# Packing a minibinder against a Rhodococcus PE domain

The site on this PE domain-containing protein from Rhodococcus sp. T7 posed a problem of shape and polarity. Its helices presented leucines, a methionine and many alanines, bordered by aromatic and charged residues. A binder had to cover an uneven hydrophobic surface while accommodating a polar rim.

Target sequence: MSDPSGYQQNRRELEEMVRVLDQLLVQLQGQVSNWPDADHGLRVDDLGPADHPDALAAIVAAKVREARQALGALDAALTAAWSTAGRLHVD

Starting design, a 94-residue minibinder: SNSKEDDERLDKLFDAFMEIARRVEANPGKESQDEIIQEAIDALNKYMPPSLSILKQFLIEALKQLPKGVNIAAVVGAVALIIALMRLRNRRRQ

The two are predicted to dock like this:
Amino acid sequence: MSDPSGYQQNRRELEEMVRVLDQLLVQLQGQVSNWPDADHGLRVDDLGPADHPDALAAIVAAKVREARQALGALDAALTAAWSTAGRLHVD
Amino acid sequence: SNSKEDDERLDKLFDAFMEIARRVEANPGKESQDEIIQEAIDALNKYMPPSLSILKQFLIEALKQLPKGVNIAAVVGAVALIIALMRLRNRRRQ
């Protein structure tokens, strides 16, 4: 059986990664709101066939919102998986 | 331990997850959620470095517990972002 403290550290690390990613997505969400005022960038060409900065910003904002929702679902699933694994390792 | 091999595995894993997400978005309804989850699990088993086996196991179990009707392409993309963060954290330790 794995060391209980190492097991809990892996749990905290993964939970921290989810929180860090959500914080980065919040920051990106704020930056995307400024894209209609920006000139252009290389990443625009990689994001698809958007013709207008406003349309591209809206597409990216929607994708960021979807990613945050997915992180929430993943976080809930991780919590459930973690609780189940904890019961199996602790008697 | 400290290995460029671990970084290469994480890069391949990230690419696999991004390809799954792109394909699912491009072809909605072509694959069931269970089929997509199995592809993600197969990629985790194939590419996740052995040093991260506990984190791999938690990601696999989380994917199995996803509710029906979730935006599975977005979830796959979110896991790709987690993999990228694992890659960046490994770089900092070197």
């Amino acid at each position: 059986m794995s060391d209980p403290s190492g097991y809990q550290q892996n749990r905290r690390e993964l939970e921290e990664m989810v929180r860090v990613l959500d914080q980065l997505l919040v920051q990106l969400q704020g930056q995307v709101s400024n894209w209609p005022d920006a000139d252009h960038g290389l990443r625009v060409d990689d994001l698809g066939p958007a013709d207008h900065p406003d349309a591209l910003a809206a597409i990216v904002a929607a994708k960021v919102r979807e990613a945050r929702q997915a992180l929430g679902a993943l976080d809930a699933a991780l919590t459930a998986a973690w609780s189940t694994a904890g019961r199996l390792h602790v008697d | 331990s400290n290995s460029k091999e671990d970084d290469e595995r994480l890069d391949k894993l990230f690419d696999a997850f991004m390809e799954i997400a792109r394909r699912v978005e491009a072809n909605p309804g072509k694959e069931s959620q269970d089929e997509i989850i199995q592809e993600a699990i197969d990629a985790l088993n194939k590419y996740m470095p052995p040093s991260l086996s506990i984190l791999k196991q938690f990601l696999i179990e989380a994917l199995k517990q996803l509710p029906k009707g979730v935006n599975i392409a977005a979830v796959v993309g979110a896991v790709a972002l987690i993999i990228a963060l694992m890659r960046l954290r490994n770089r900092r330790r070197q």

All structures and outcomes were computed rather than measured, with each effect resting on how a structure prediction model scored the interface. A script chose the substitutions, and each trial was compared with the incumbent, the best design up to that point.

## The alanine-rich face and an outlying loop

Trial 1 made A62I in binder helix 3, and the predicted effect was neutral. Alanine already lay against target A77 and L78, and isoleucine also reached target L74. The extra hydrophobic contact brought no evident benefit, and the starting design remained the incumbent.

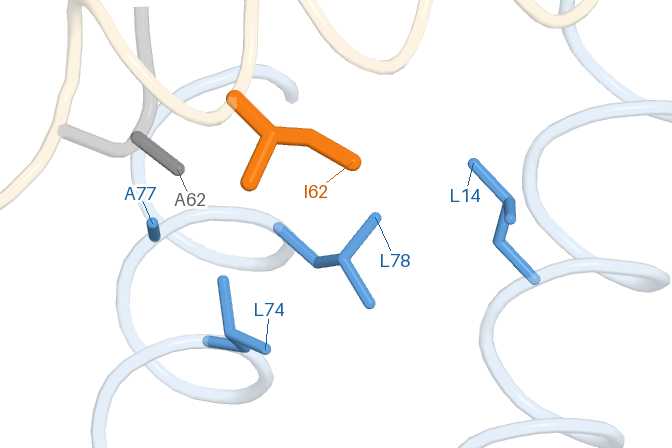
A62I is shown with target L14, L74, A77 and L78, with the old side chain in gray, the new one in orange and target residues in blue. Throughout, dashed lines are the polar contacts of just the one model drawn; the discussion ignores those that don't recur across predictions.

In trial 2, V75R in helix 4 ranked worse and was dropped. Valine had rested on target A70, whereas the arginine variant could not be placed with confidence. A long, charged side chain probably suited that small nonpolar patch poorly.

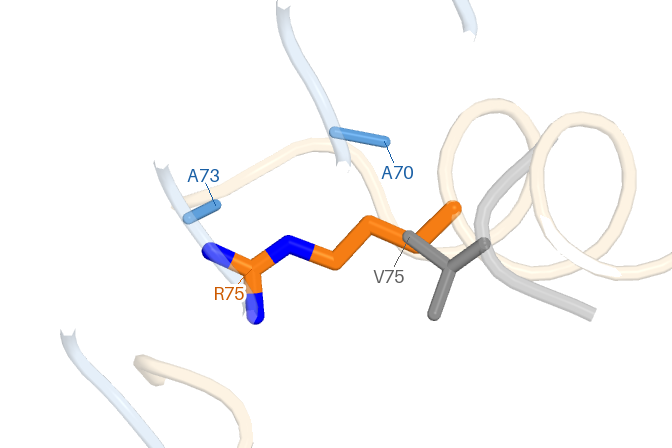
V75R is shown with target A70 and A73.

Trial 3 introduced K30E in a binder loop, ranked better and became the incumbent. Neither lysine nor glutamate touched the target consistently, so the contacts did not explain the gain from this charge reversal.

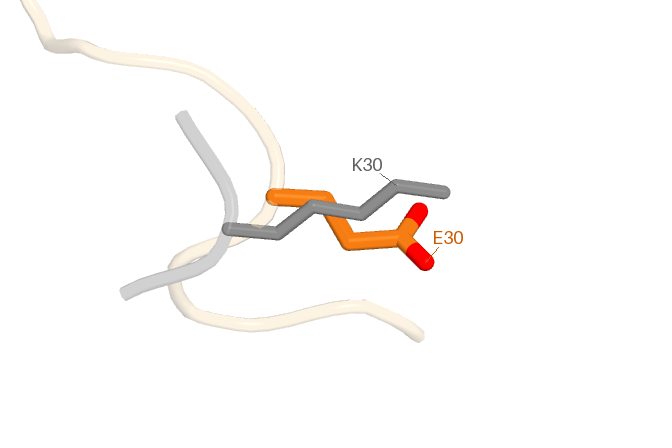
K30E is shown with no target residue near enough to draw.

A78V, in trial 4, was superior by the score and was kept. This helix 4 position exchanged its contact with target L71 for contacts with target A67 and A70, while binder L85 lost target L21. Valine's branched side chain plausibly filled the shallow space over the two alanines better than a lone methyl group.

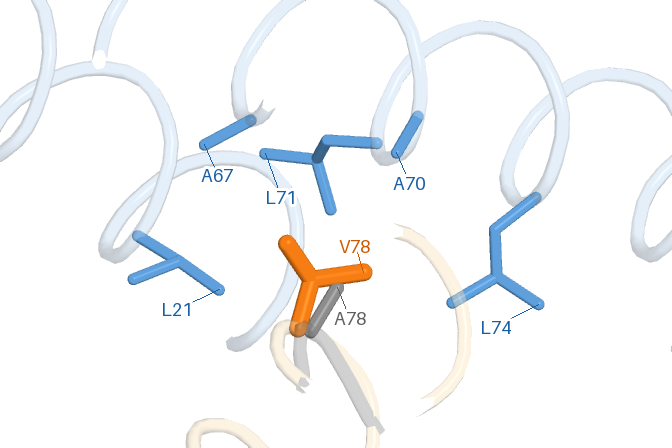
A78V is shown with target L21, A67, A70, L71 and L74.

## Around target L14 and M17

The predicted effect of I82W in trial 5 was negative, and isoleucine stayed. From helix 4, isoleucine had only grazed the surrounding hydrophobic residues, whereas tryptophan pressed against target L14, M17, V18, L21, L74 and L78. Binder L85 regained target L21, but binder L55, V79 and M86 lost target N10, L74 and M17, respectively. The large ring seemed to make its contacts at its neighbors' expense.

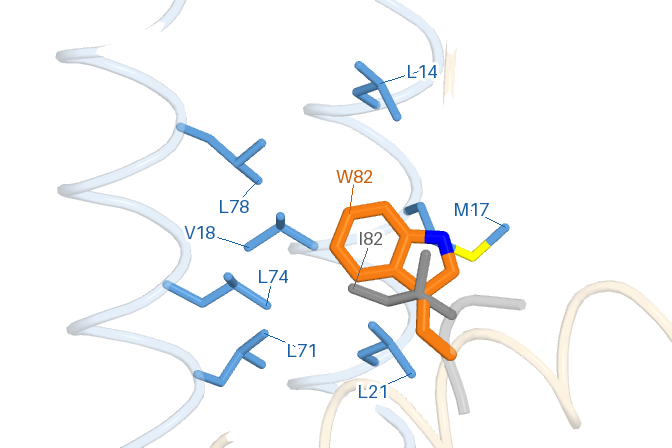
I82W is shown with target L14, M17, V18, L21, L71, L74 and L78.

Trial 6 placed L59R in helix 3, ranked far worse and was discarded. The leucine had no persistent target contact, and the model gave no reliable placement for the variant, so the contacts offered no explanation. Arginine may have disturbed the binder's own packing or brought charge too near the hydrophobic interface.

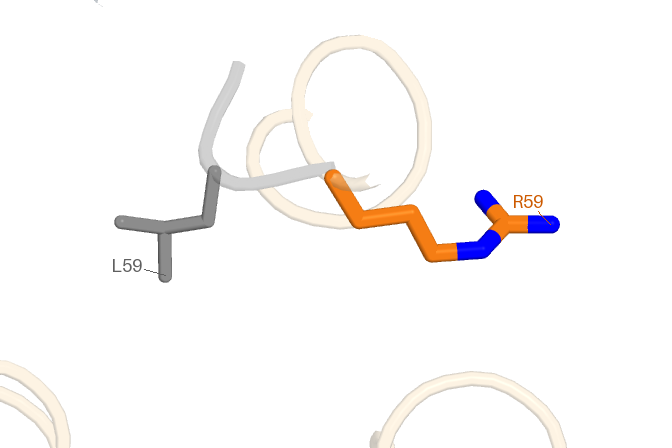
L59R is shown without target residues, as none lies close enough.

In trial 7, R89L in helix 4 was inferior by the score and was not kept. Arginine had formed a salt bridge with target E16 while lying against target M17. Leucine preserved only the M17 contact, suggesting that the polar interaction with the acidic rim mattered.

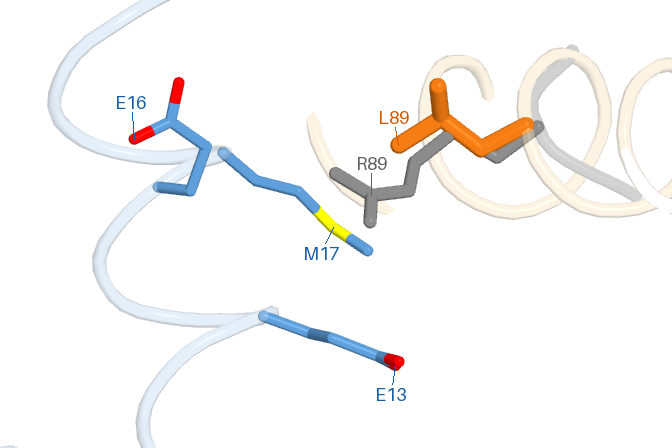
R89L is shown with target E13, E16 and M17.

## Helix 3 and nearby positions

Trial 8 made F58M, which ranked better and was carried forward. Phenylalanine had contacted target Y7 and W82. Methionine retained both and added target N10, R11 and L14, probably because its flexible chain could follow a surface that a rigid ring could not.

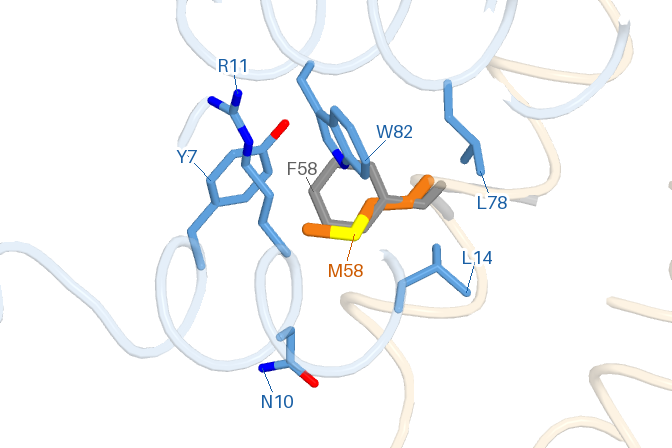
F58M is shown with target Y7, N10, R11, L14, L78 and W82.

Trial 9 combined M58I, A74V and V75P, and the predicted effect was strongly negative, so the incumbent stood. Previously, binder M58 had its broad set of contacts, A74 skimmed target E66 and A70, and V75 rested on target A70. None of the replacements had a dependable modelled position. Proline can disrupt a helix and isoleucine lacks methionine's reach, but no single substitution could be blamed.

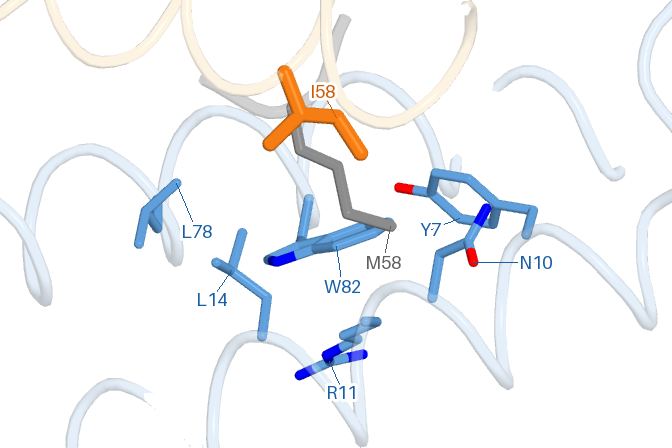
M58I is shown with target Y7, N10, R11, L14, L78 and W82.

Together, Q65L, G69D and L88E were superior by the score in trial 10, and all three entered the incumbent. Glutamine at binder position 65 had contacted target A80, and leucine covered both A80 and A81, a reasonable match of nonpolar surfaces. Binder positions 69, in a loop, and 88, in helix 4, had no lasting target contacts before or after. The leucine offered the most visible explanation, but its contribution was not isolated.

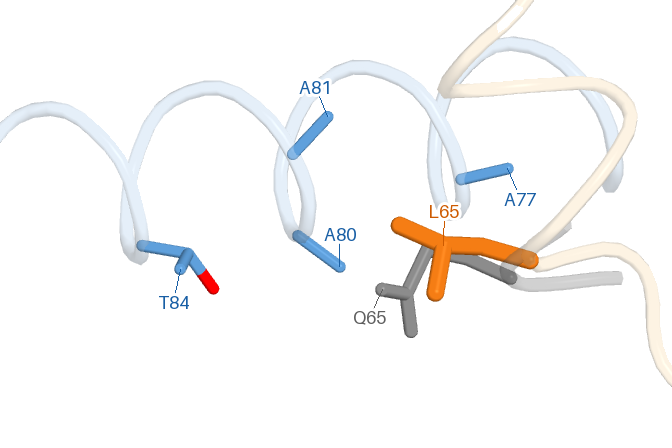
Q65L is shown with target A77, A80, A81 and T84.

L59Y ranked worse in trial 11 and was set aside. Binder L59 by then contacted target L14, as did the tyrosine, while contact with target M17 passed from binder L85 to I82. Taken with the arginine result, this suggested that position 59 tolerated larger, more polar side chains poorly.

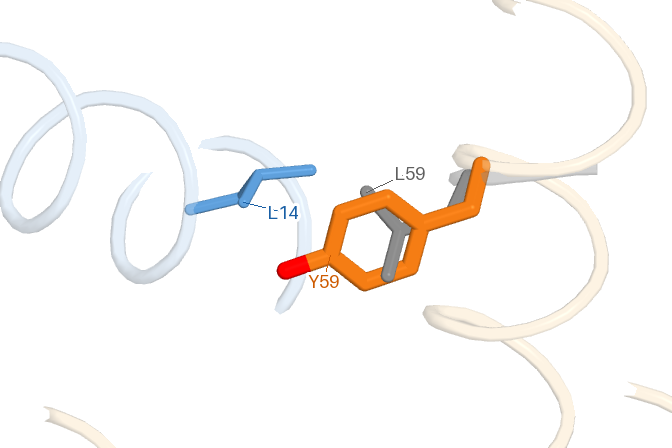
L59Y is shown with target L14.

## The charged rim

Trial 12 made E25Q in helix 1, which ranked about level and was not adopted. Binder E25 had formed a salt bridge with target K63 in the starting design, but in the incumbent it merely brushed that lysine, as did glutamine. Its charge appeared to contribute little.

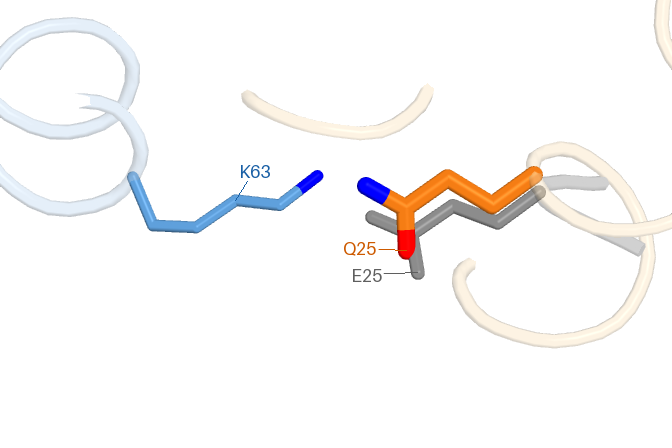
E25Q is shown with target K63.

In trial 13, R93K at the end of helix 4 was equivalent by the score, and arginine remained. Its salt bridge with target E13 gave way to a glancing lysine contact, and binder L85 lost its contact with target L21. This peripheral bridge therefore seemed dispensable, at least with the positive charge retained.

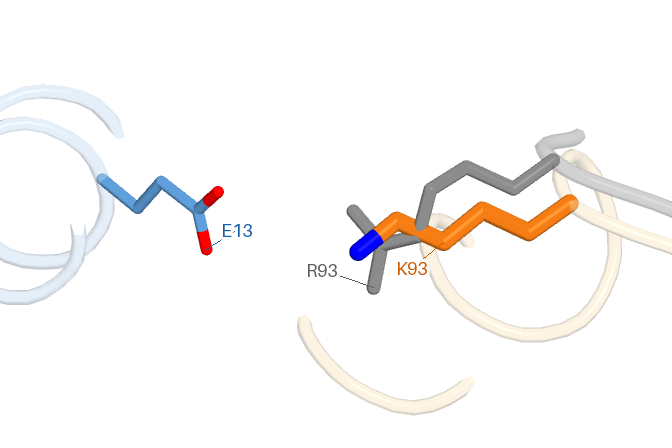
R93K is shown with target E13.

## The hydrophobic center and its margins

Trial 14 applied M58F, L65N and V78L, ranked far worse and was rejected. Phenylalanine kept target Y7 and W82 but traded N10, R11 and L14 for A81 and A85. Asparagine gave up target A80 and A81 and only grazed A77, while the new leucine contacted target A70 and L71 instead of A67 and A70. Elsewhere, binder P67 and V70 gained contacts with target A73 and A70, respectively, and binder N71 formed a hydrogen bond with target E66. The pattern suggested a shifted binder, though the loss could not be divided among the substitutions.

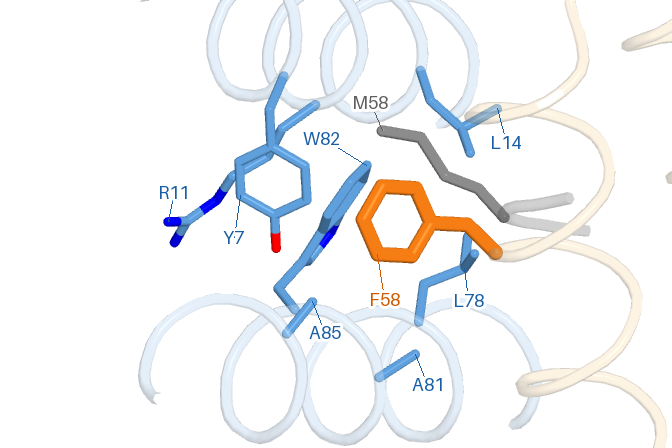
M58F is shown with target Y7, R11, L14, L78, A81, W82 and A85.

I82Y, in trial 15, was far inferior by the score and was dropped. Tyrosine replaced isoleucine's light touches with closer packing on target L14, M17 and L21, but binder V78, V79 and M86 lost target A70, L74 and M17, respectively. As with tryptophan, an aromatic ring apparently crowded the center, and the hydroxyl may have added a cost of burial.

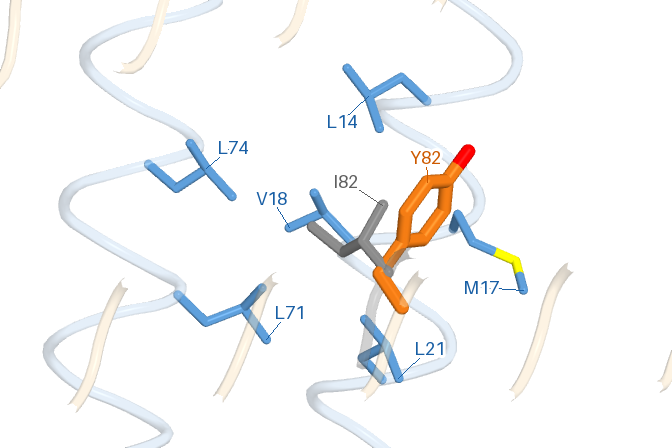
I82Y is shown with target L14, M17, V18, L21, L71 and L74.

Trial 16 made R89Y with no appreciable predicted effect, leaving the incumbent in place. Arginine had been bridging target E13 and E16 while contacting M17. Tyrosine hydrogen-bonded to E16 and lay against E16 and M17, and binder I82 settled closer to target M17, V18 and L21. Since leucine had ranked worse here, a polar partner for E16 seemed more important than positive charge itself.

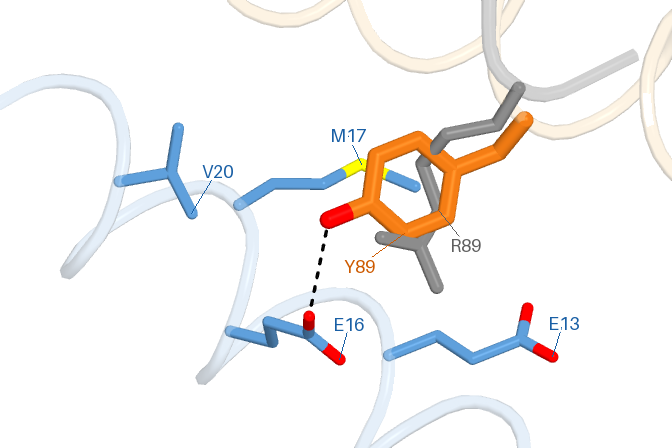
R89Y is shown with target E13, E16, M17 and V20.

In trial 17, V78A had a strongly negative predicted effect, so valine was retained. Alanine returned to target L71 and left target A67 and A70. This reversal of trial 4, in a changed background, supported the inference that valine filled useful space over those alanines.

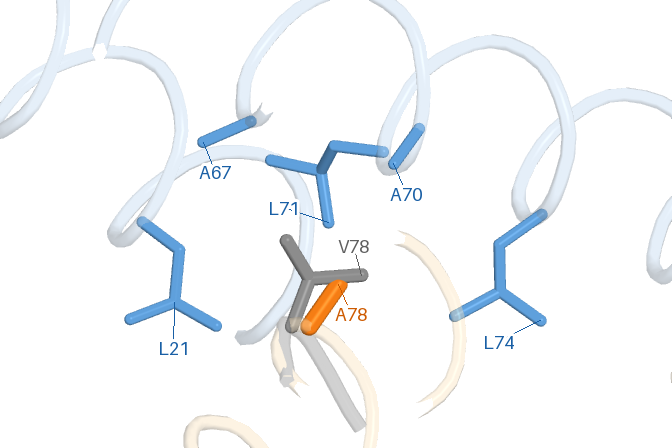
V78A is shown with target L21, A67, A70, L71 and L74.

Trial 18 introduced V70I in a binder loop, ranked about the same and was not carried forward. Both side chains made only marginal contact with target A73, and binder L85 lost target L21. The added carbon apparently found little to pack against.

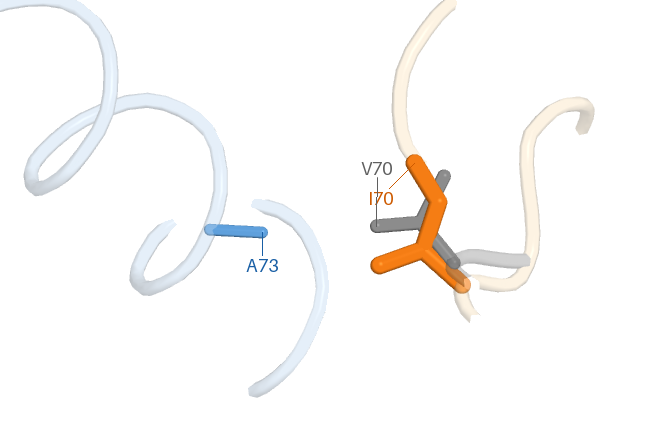
V70I is shown with target A73.

## The interface as a whole

The best design was the incumbent from trial 10, carrying K30E, F58M, Q65L, G69D, A78V and L88E. It ranked far better than the starting design, and its interface was predicted with confidence.

Final sequence: SNSKEDDERLDKLFDAFMEIARRVEANPGEESQDEIIQEAIDALNKYMPPSLSILKQMLIEALKLLPKDVNIAAVVGVVALIIALMRERNRRRQ

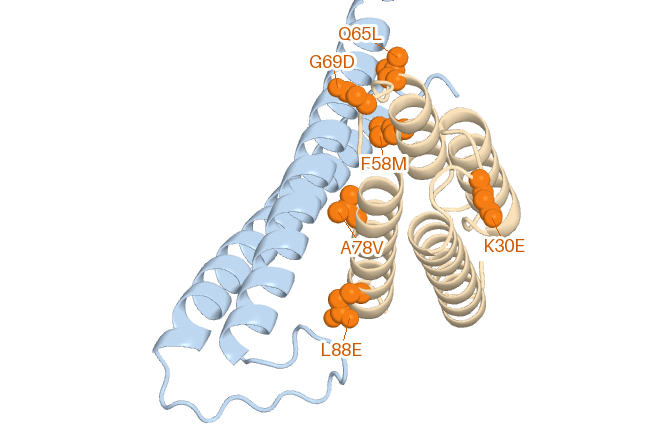
The final complex is shown with the target in pale blue, the binder in pale orange and side chains that differ from the start as orange spheres.

The predictions favored closely fitted, mostly aliphatic packing from binder helices 3 and 4. The clearest preferences were a flexible methionine at binder position 58, spanning target Y7, N10, R11, L14 and W82, and a compact valine at 78, over target A67 and A70. Binder L59 against target L14, V75 against target A70 and I82 in the center were best left as they were. Leucine at 65 suited target A80 and A81, although it was introduced only in combination. Binder I54, L55, A62, V79, L81, L85 and M86 completed the modelled hydrophobic surface.

At the rim, the predictions favored a side chain at binder position 89 that could both cover target M17 and make a polar contact with target E16, as arginine and tyrosine did. They disfavored aromatic bulk at 82, arginine or tyrosine at 59, arginine at 75, alanine at 78 and leucine at 89. Extra contacts from one side chain were a poor guide when the surrounding binder residues lost theirs.